# Designing a Minibinder Against Bacterial Dihydrofolate Reductase

The surface to be covered on this bacterial dihydrofolate reductase consists of two helical stretches and their neighboring loops. It combines nonpolar leucine, proline and tyrosine side chains with lysines, arginines and a few glutamates. The binder is a 64-residue protein with three helices.

Target sequence: MIISFVVAVAQNGVIGSHNDLPFYIPEDLRHFKKLTEGRTVLMGRNTFNSILKRLGKPLPNRKNVVVTHDLNFHQEGVIVFHSLEEALKQLEKDTDELMIAGGAQIYKQLVDLGQVDRIYMTHVHKKVEGDIMFPELDLSKWKKFDEERHEEFTWTTYDRI

Starting binder sequence: MSEEEREEYKREARAFIRALKKEYEREGKSLEEIEEDLEELILMQHPELRDDFAGMFERVVEEE

A model of the two together, with the target as the first chain:
């Protein structure tokens, strides 16, 4: 199973804020949809709650997986695991590429475990205010294999060396 | 959010709907598929427009 991050990161490492998305890039939302549509998307409870607040439903046309230690969490159309290890073990049976949509705690756990194979990163060309940070990653141990530059952002795909 | 800001977001959303609807039609998507895809993209950006989306989409469809 390939474990892939999908993440937009500001120049100062910010990926989110407690109350809102930190940046407005419509092209990146379309890019996220293209990358994840028809695939399994794993996220933490806070990321899922943000999606639910915005859409009123889980991500359409994707297998939505939420990892949370809240044993009482239930949502129609969502597969729930209570640990990341359990989720990875079960999903490995029938998933070719697992798309990780955050949040920061899920990214950090997978980085700490060394279980990230690919990163679809949107490099946002500005610093933004926010309190949710992408975990430190030594990108020199990753190779770029695709890059698309735009005025306000760059899409870069990294594979682990 | 002010009423002026809301009207600006609605204007931007309608322009986005026009442009992307044309693209999706060239890809052979049905009107239902187009509406669902655009709803996701608009509401991820502007969740405050949830109650406005159906009317905005219908208005763009009627322009054709």
């Amino acid at each position: 199973m390939i474990i892939s991050f999908v993440v937009a990161v500001a120049q100062n490492g910010v990926i989110g804020s407690h109350n809102d998305l930190p940046f407005y890039i419509p092209e990146d939302l379309r890019h996220f949809k293209k990358l994840t549509e028809g695939r399994t998307v794993l996220m933490g409870r806070n990321t899922f709650n943000s999606i639910l607040k915005r859409l009123g439903k889980p991500l359409p046309n994707r297998k939505n997986v939420v990892v949370t230690h809240d044993l009482n969490f239930h949502q129609e159309g969502v597969i729930v695991f209570h640990s990341l290890e359990e989720a990875l073990k079960q999903l490995e049976k029938d998933t070719d590429e697992l798309m990780i949509a955050g949040g920061a705690q899920i990214y950090k756990q997978l980085v700490d475990l060394g279980q990230v194979d690919r990163i679809y990163m949107t490099h946002v060309h500005k610093k933004v205010e926010g309190d949710i940070m992408f975990p430190e990653l030594d990108l020199s141990k990753w190779k770029k294999f695709d890059e698309e530059r735009h005025e306000e952002f760059t899409w870069t795909t990294y594979d682990r060396i | 959010m002010s009423e002026e800001e809301r009207e600006e977001y609605k204007r931007e959303a309608r322009a986005f709907i026009r442009a992307l609807k044309k693209e999706y039609e060239r890809e052979g998507k049905s009107l239902e598929e187009i509406e669902e895809d655009l709803e996701e993209l608009i509401l991820m950006q502007h969740p405050e427009l949830r109650d406005d989306f159906a009317g905005m989409f219908e208005r763009v469809v009627e322009e054709e």

Every structure and binding outcome here is computed, and none comes from a measurement.

At the start, the binder's second helix supplies most of the interface, with further contacts from the first and third helices and a loop. Each candidate is made from the best design so far, called the parent, and compared with it.

## Candidate 1: Asp37Leu

After Asp37Leu, the predicted affinity for the target is lower. In the parent, Asp37 on the second helix rests against target Lys33 and forms a salt bridge with it, despite lying near the like charge of target Glu37.

The candidate cannot be placed reliably on the target. Leucine has no charge to offer the lysine, so losing the bridge probably costs more than removing the repulsion gains. Asp37 stays.

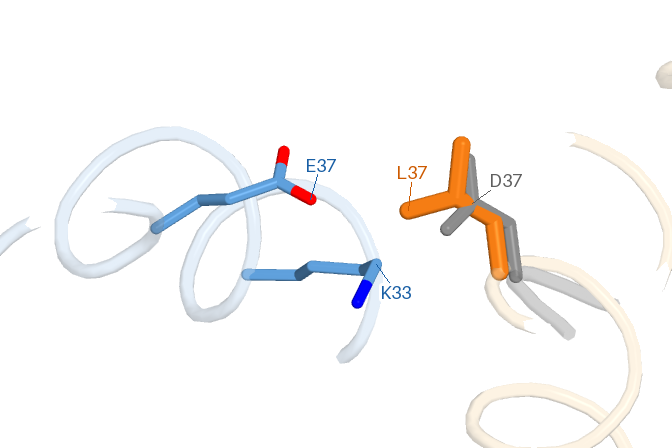
Asp37Leu beside target Lys33 and Glu37, with the old side chain in gray, the new one in orange and target residues in blue. Each close-up shows one of several predicted models, with close polar atoms joined by dashes; only those that persist from model to model count as bonds in the text.

## Candidate 2: Glu40Asp + Leu41His + Gln45Glu

Owing to Glu40Asp + Leu41His + Gln45Glu, the modelled complex weakens greatly. On the parent's second helix, Glu40 forms salt bridges with target Lys33 and Arg62. Binder Leu41 lies against target Leu29, Arg30 and Lys33, while binder Gln45 covers target Tyr24, Pro26 and Leu29 and hydrogen bonds to the tyrosine.

No dependable pose emerges. A shorter acid, a more polar residue at 41 and a charge against nonpolar surface could each hurt, but their effects cannot be separated. The parent stands.

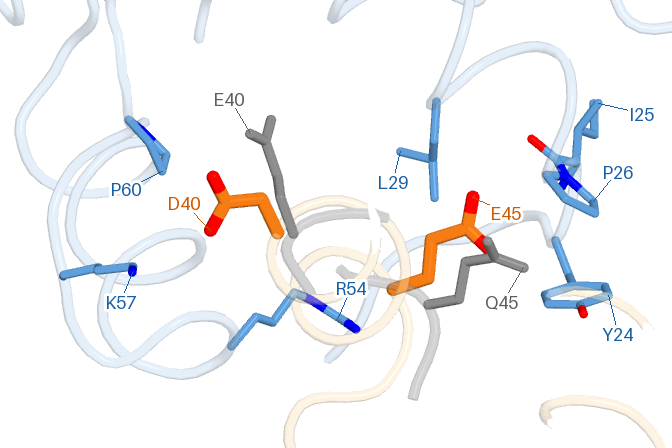
Gln45Glu and Glu40Asp laid onto the parent's pose, with target residues including Tyr24, Pro26, Leu29 and Pro60.

## Candidate 3: Leu20Val + Asp37Gln + Glu40Arg

With Leu20Val + Asp37Gln + Glu40Arg, predicted binding moves sharply downward. The parent's Leu20, on the first helix, touches target Arg30, and its Asp37 and Glu40 both pair with target Lys33.

The candidate's position on the target is uncertain. Removing both acids and putting arginine opposite target Lys33 and Arg62 plausibly turns attraction into repulsion, although the smaller valine may also matter. None of the changes is kept.

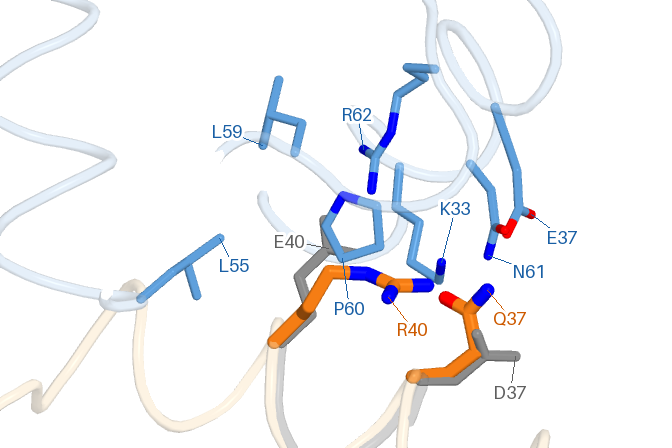
Glu40Arg and Asp37Gln laid onto the parent's pose, near target Lys33, Glu37 and Arg62.

## Candidate 4: Glu33Lys

Once Glu33Lys is introduced, the design is predicted to bind more tightly. Binder Glu33, on the second helix, has no steady contact with the target, whereas the lysine forms a salt bridge with target Glu37.

The new positive charge also lies near the target's own Lys33, but the attraction appears to outweigh this repulsion. Even a largely basic surface can offer a useful acidic partner. This candidate becomes the parent.

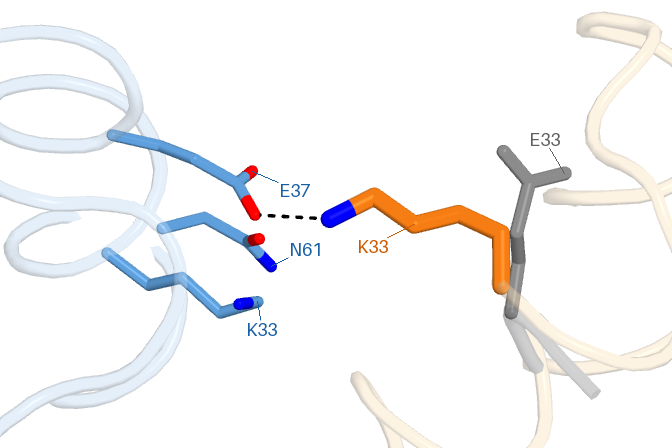
Binder Glu33Lys with target Lys33, Glu37 and Asn61.

## Candidate 5: Glu39Asp

In the Glu39Asp mutant, computed target binding is greatly diminished. In the current parent, Glu39 on the second helix only grazes target Lys57. Aspartate forms a salt bridge with that lysine, and binder Leu43 gains contact with target Leu55.

These apparent gains do not explain the result, a reminder that a new salt bridge does not guarantee a better design. Glu39 stays.

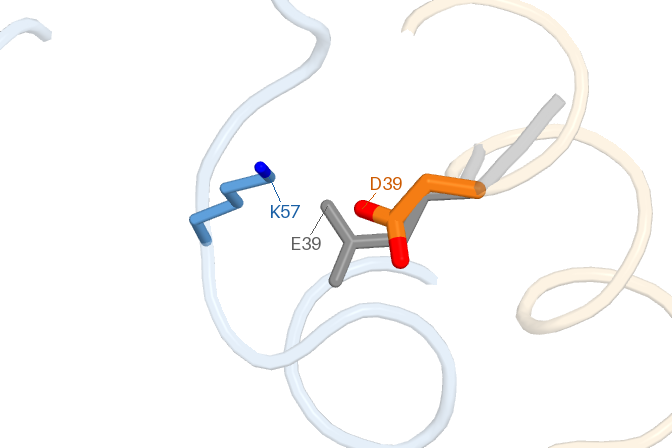
Glu39Asp beside target Lys57.

## Candidate 6: Met44Phe

As for Met44Phe, predicted binding suffers. Met44, on the binder's second helix, sits among target Leu29, Arg54 and Leu55, with a backbone hydrogen bond to Arg54. Phenylalanine keeps these contacts and also reaches target Ile51 and Leu59, while binder Leu41 loses its packing against target Lys33.

The rigid ring may fit less comfortably than flexible methionine and disturb its neighbors. Met44 is retained.

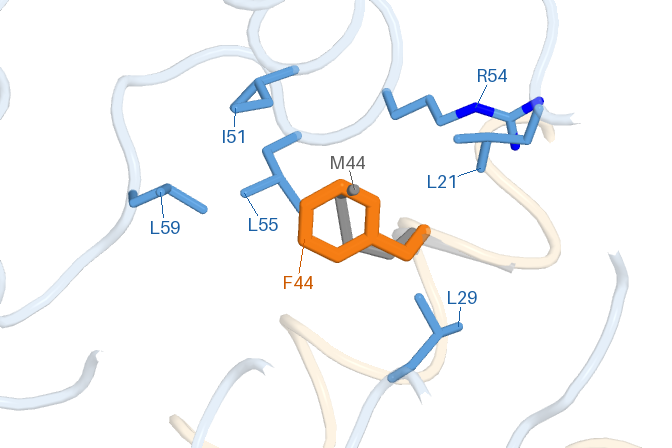
Met44Phe among target Leu21, Leu29, Ile51, Arg54, Leu55 and Leu59.

## Candidate 7: Glu12Asp + Glu40Ala + Leu41Ile

After Glu12Asp + Glu40Ala + Leu41Ile, the expected affinity is far lower. Binder Glu12, on the first helix, only brushes target Tyr24, and binder Leu41 lies against target Leu29, Arg30 and Lys33. Binder Glu40 rests on target Lys33 and Leu55 and bridges to Lys33 and Arg62.

The candidate has no trustworthy pose. Alanine cannot form those bridges, making it the likeliest cause, though this candidate does not isolate it. The parent is unchanged.

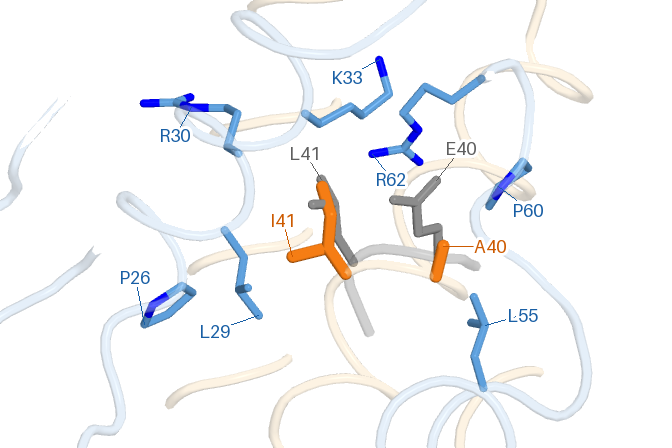
Leu41Ile and Glu40Ala with target residues including Leu29, Arg30, Lys33 and Arg62.

## Candidate 8: Phe16Ile + Gln45Ile + Ala54Pro

Owing to Phe16Ile + Gln45Ile + Ala54Pro, the modelled complex strengthens. On the binder's first helix, Ile16 settles against target Pro26, which phenylalanine hardly touches. Binder Ile45 covers target Tyr24, Pro26 and Leu29, as glutamine does, and adds a backbone hydrogen bond to target Arg54. Binder position 54, on the third helix, has no steady contact before or after.

Elsewhere, target Arg30 trades its contact with binder Leu20 for packing with binder Glu23 and Tyr24 and a salt bridge with binder Glu27. Binder Leu41 loses contact with target Lys33, and binder Arg50 loses its hydrogen bond to the backbone of target Lys53.

A better nonpolar match around target Pro26 is a reasonable explanation, but this comparison cannot credit any single change. All three pass into the new parent.

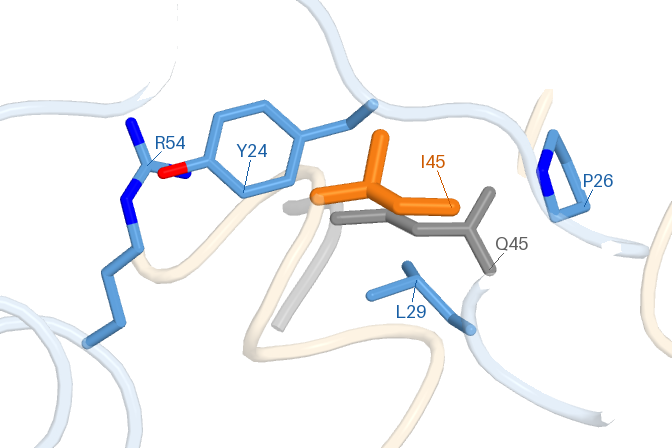
Gln45Ile with target Tyr24, Pro26, Leu29 and Arg54.

## Candidate 9: Leu20Tyr

With Leu20Tyr, predicted binding shows no clear movement either way. Binder Leu20 now only skims target Arg30, while tyrosine lies against both target Pro26 and Arg30. That arginine gains a hydrogen bond from binder Tyr24 but loses its packing with binder Glu23.

The gains and the loss may roughly cancel. The parent keeps Leu20.

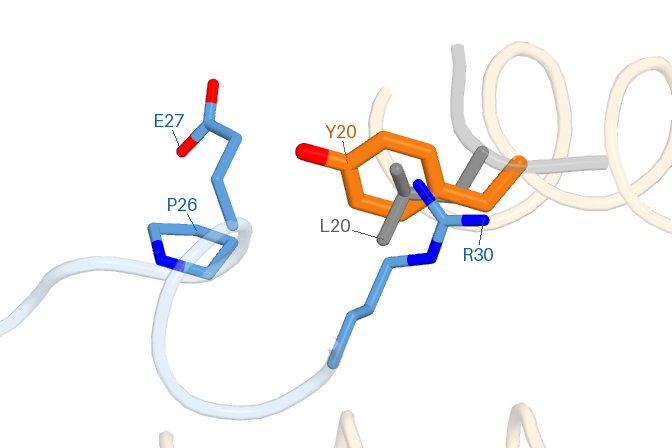
Leu20Tyr near target Pro26, Glu27 and Arg30.

## Candidate 10: Glu36Ala + Glu40Arg + Arg50Glu

Once Glu36Ala + Glu40Arg + Arg50Glu is introduced, the design is expected to bind far more weakly. In the parent, Glu36 lightly touches target Asn61, Glu40 pairs with target Lys33 and Arg62, and Arg50 on the third helix hydrogen bonds to the backbone of target Arg54 and Leu55.

The candidate's placement is unresolved. Arginine at 40 would face positive charges, and glutamate at 50 cannot donate hydrogen bonds as arginine does. Every candidate that replaces Glu40 fares much worse, which suggests that it matters, although it never changes alone. The parent stands.

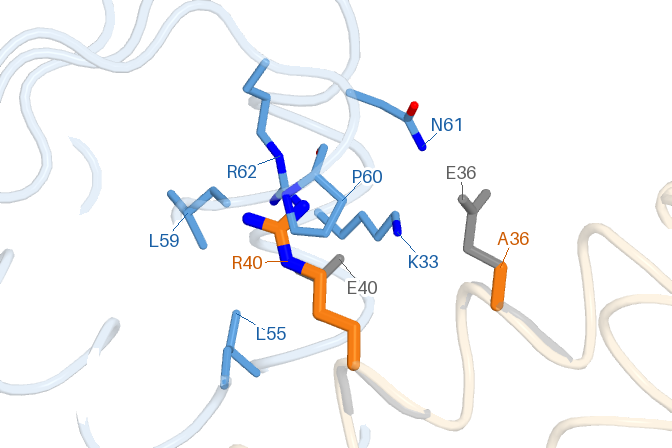
Glu40Arg and Glu36Ala laid onto the parent's pose, near target Lys33, Asn61 and Arg62.

## Candidate 11: Ile45Asp

In the Ile45Asp mutant, predicted target binding is sharply diminished. Binder Ile45 packs against target Tyr24, Pro26 and Leu29 and has a backbone hydrogen bond to Arg54, whereas aspartate scarcely reaches any of them. Binder Glu23, Tyr24 and Glu27 also lose their contacts with target Arg30, although binder Glu39 gains a salt bridge to target Lys57.

A short, charged side chain probably covers this nonpolar patch poorly and is costly to withdraw from water. Ile45 stays.

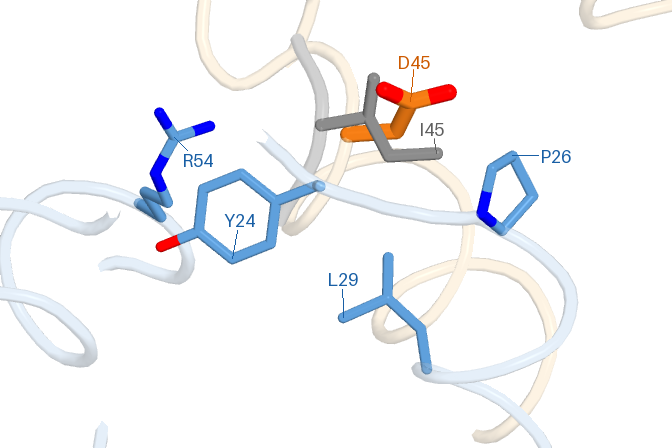
Ile45Asp with target Tyr24, Pro26, Leu29 and Arg54.

## Candidate 12: Tyr9Lys

In the case of Tyr9Lys, computed binding is essentially unaffected. Neither side chain at this position on the binder's first helix makes steady contact with the target, which probably explains why such different chemistry is tolerated. The change is not carried forward.

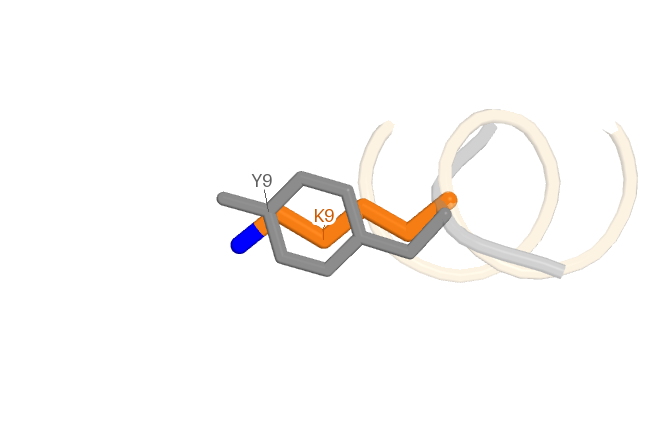
Tyr9Lys, with no target residue close enough to be drawn.

## Candidate 13: Leu43Ala

After Leu43Ala, the predicted affinity is lower. Leu43, on the binder's second helix, makes only glancing contact with target Arg54 and Leu55, while alanine packs against Leu55.

Farther away, binder Leu20 and Tyr24 gain interactions with target Arg30, and binder Arg50 bonds to the backbone of target Lys53. However, binder Glu23 loses its packing with target Arg30, and binder Glu27 loses its salt bridges to target Arg30 and Lys34. The smaller side chain may let the binder shift at the expense of those charge pairs. Leu43 is retained.

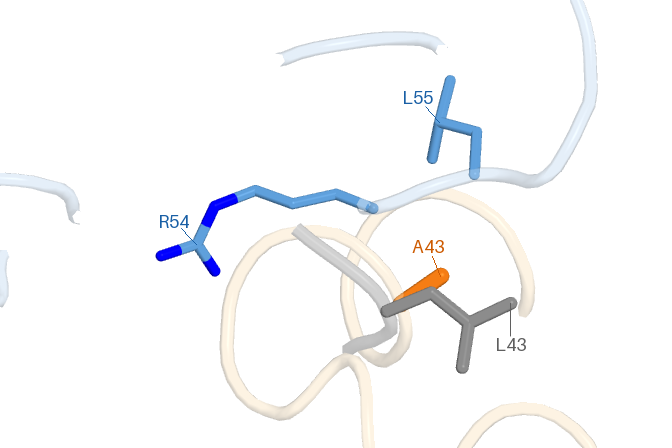
Leu43Ala beside target Arg54 and Leu55.

## Candidate 14: Ile45Gln

Owing to Ile45Gln, the modelled complex weakens greatly. Glutamine still lies against target Tyr24 and Leu29, but lacks isoleucine's packing with Pro26 and backbone hydrogen bond to Arg54. Binder Glu23, Tyr24 and Glu27 again lose their contacts with target Arg30, and new contacts from binder Leu20, Glu39 and Arg50 evidently do not compensate.

This reversal isolates one change from candidate 8 and supports Ile45 as an important contributor there. Since neutral glutamine and charged aspartate both do poorly, the patch seems to prefer a nonpolar partner. Ile45 stays.

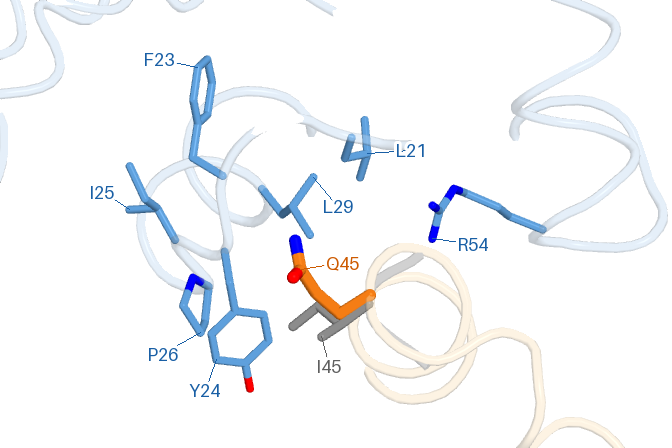
Ile45Gln with target residues including Tyr24, Pro26, Leu29 and Arg54.

## Candidate 15: Leu41Ile

With Leu41Ile, predicted binding moves upward. Both side chains contact target Pro26, Leu29 and Arg30, but with isoleucine present, binder Leu20 also settles against Pro26. Branching closer to the backbone may let the binder's first two helices fit more snugly around that proline.

The same change is part of candidate 7, whose poor result now points more toward its other changes, though the parents differ. This candidate becomes the parent.

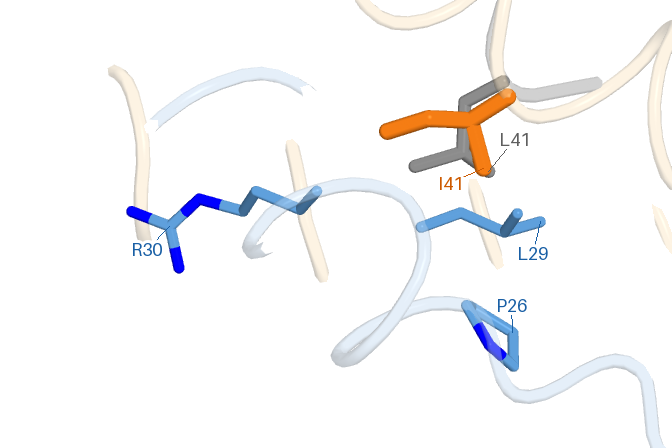
Leu41Ile with target Pro26, Leu29 and Arg30.

## Candidate 16: Asp51Glu

Once Asp51Glu is introduced, the design is predicted to bind about as tightly as before. Position 51, on the binder's third helix, has no lasting target contact with either acid. With the charge preserved, the extra length presumably matters little. The parent keeps Asp51.

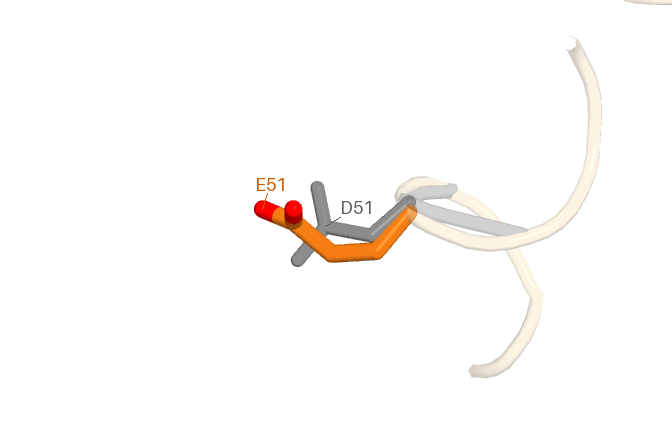
Asp51Glu, with no target residue near enough to be shown.

## Candidate 17: Glu27Leu

In the Glu27Leu mutant, expected target binding is diminished. Glu27, on the binder's first helix, forms salt bridges with target Arg30 and Lys34, whereas leucine finds no steady partner.

The loss of these charge pairs is the likely cause, consistent with their disappearance in the Leu43Ala candidate. Glu27 stays.

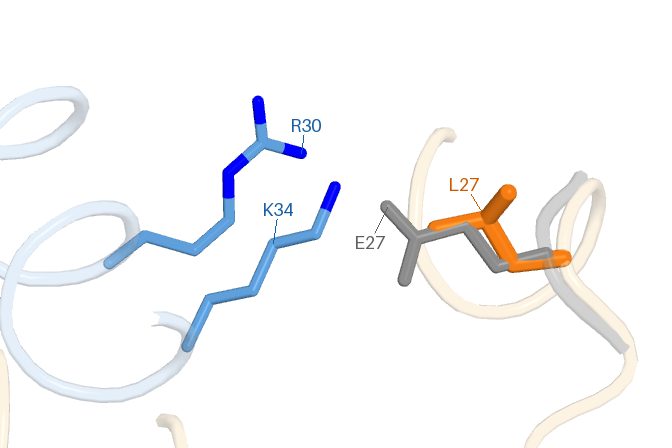
Binder Glu27Leu near target Arg30 and Lys34.

## The resulting design

The best design is candidate 15, which carries Phe16Ile + Glu33Lys + Leu41Ile + Gln45Ile + Ala54Pro. It is predicted to bind far better than the starting design, and its interface is modelled with confidence.

Final binder sequence: MSEEEREEYKREARAIIRALKKEYEREGKSLEKIEEDLEEIILMIHPELRDDFPGMFERVVEEE

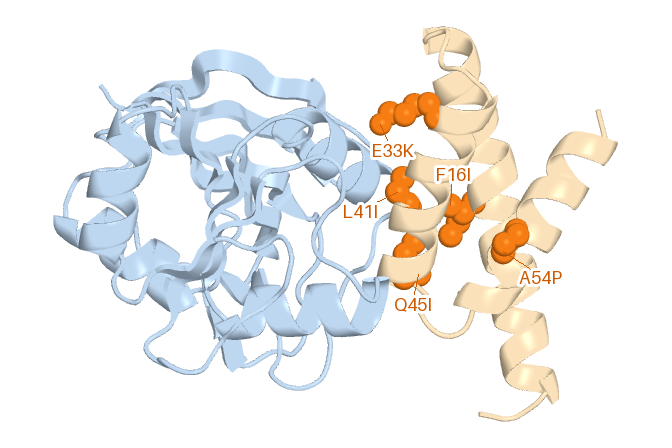
The whole final complex, with the target in pale blue, the binder in pale orange and side chains that differ from the start as orange spheres.

## What this target wants from a binder

The predictions favor a nonpolar center. Binder Ile41 and Ile45 cover target Pro26 and Leu29, with Ile45 extending to target Tyr24, and single changes support both choices. Binder Ile16 and Leu20 also meet target Pro26. Flexible Met44 suits the space among target Leu29, Arg54 and Leu55, while binder Pro47 and Arg50 add packing and backbone hydrogen bonding at target Arg54.

Around this center, the predictions favor locally matched charges: binder Glu27 against target Arg30 and Lys34, binder Asp37 against target Lys33, binder Glu40 against target Lys33 and Arg62, and binder Lys33 against target Glu37. The evidence for Glu40 comes only from combined changes. Binder positions 9, 20 and 51 tolerate the substitutions tried, without benefit.

The predictions argue against a polar or charged residue at binder position 45, a bulky ring at 44, shorter side chains at 39 and 43, and loss of the acids at 27, 37 and 40.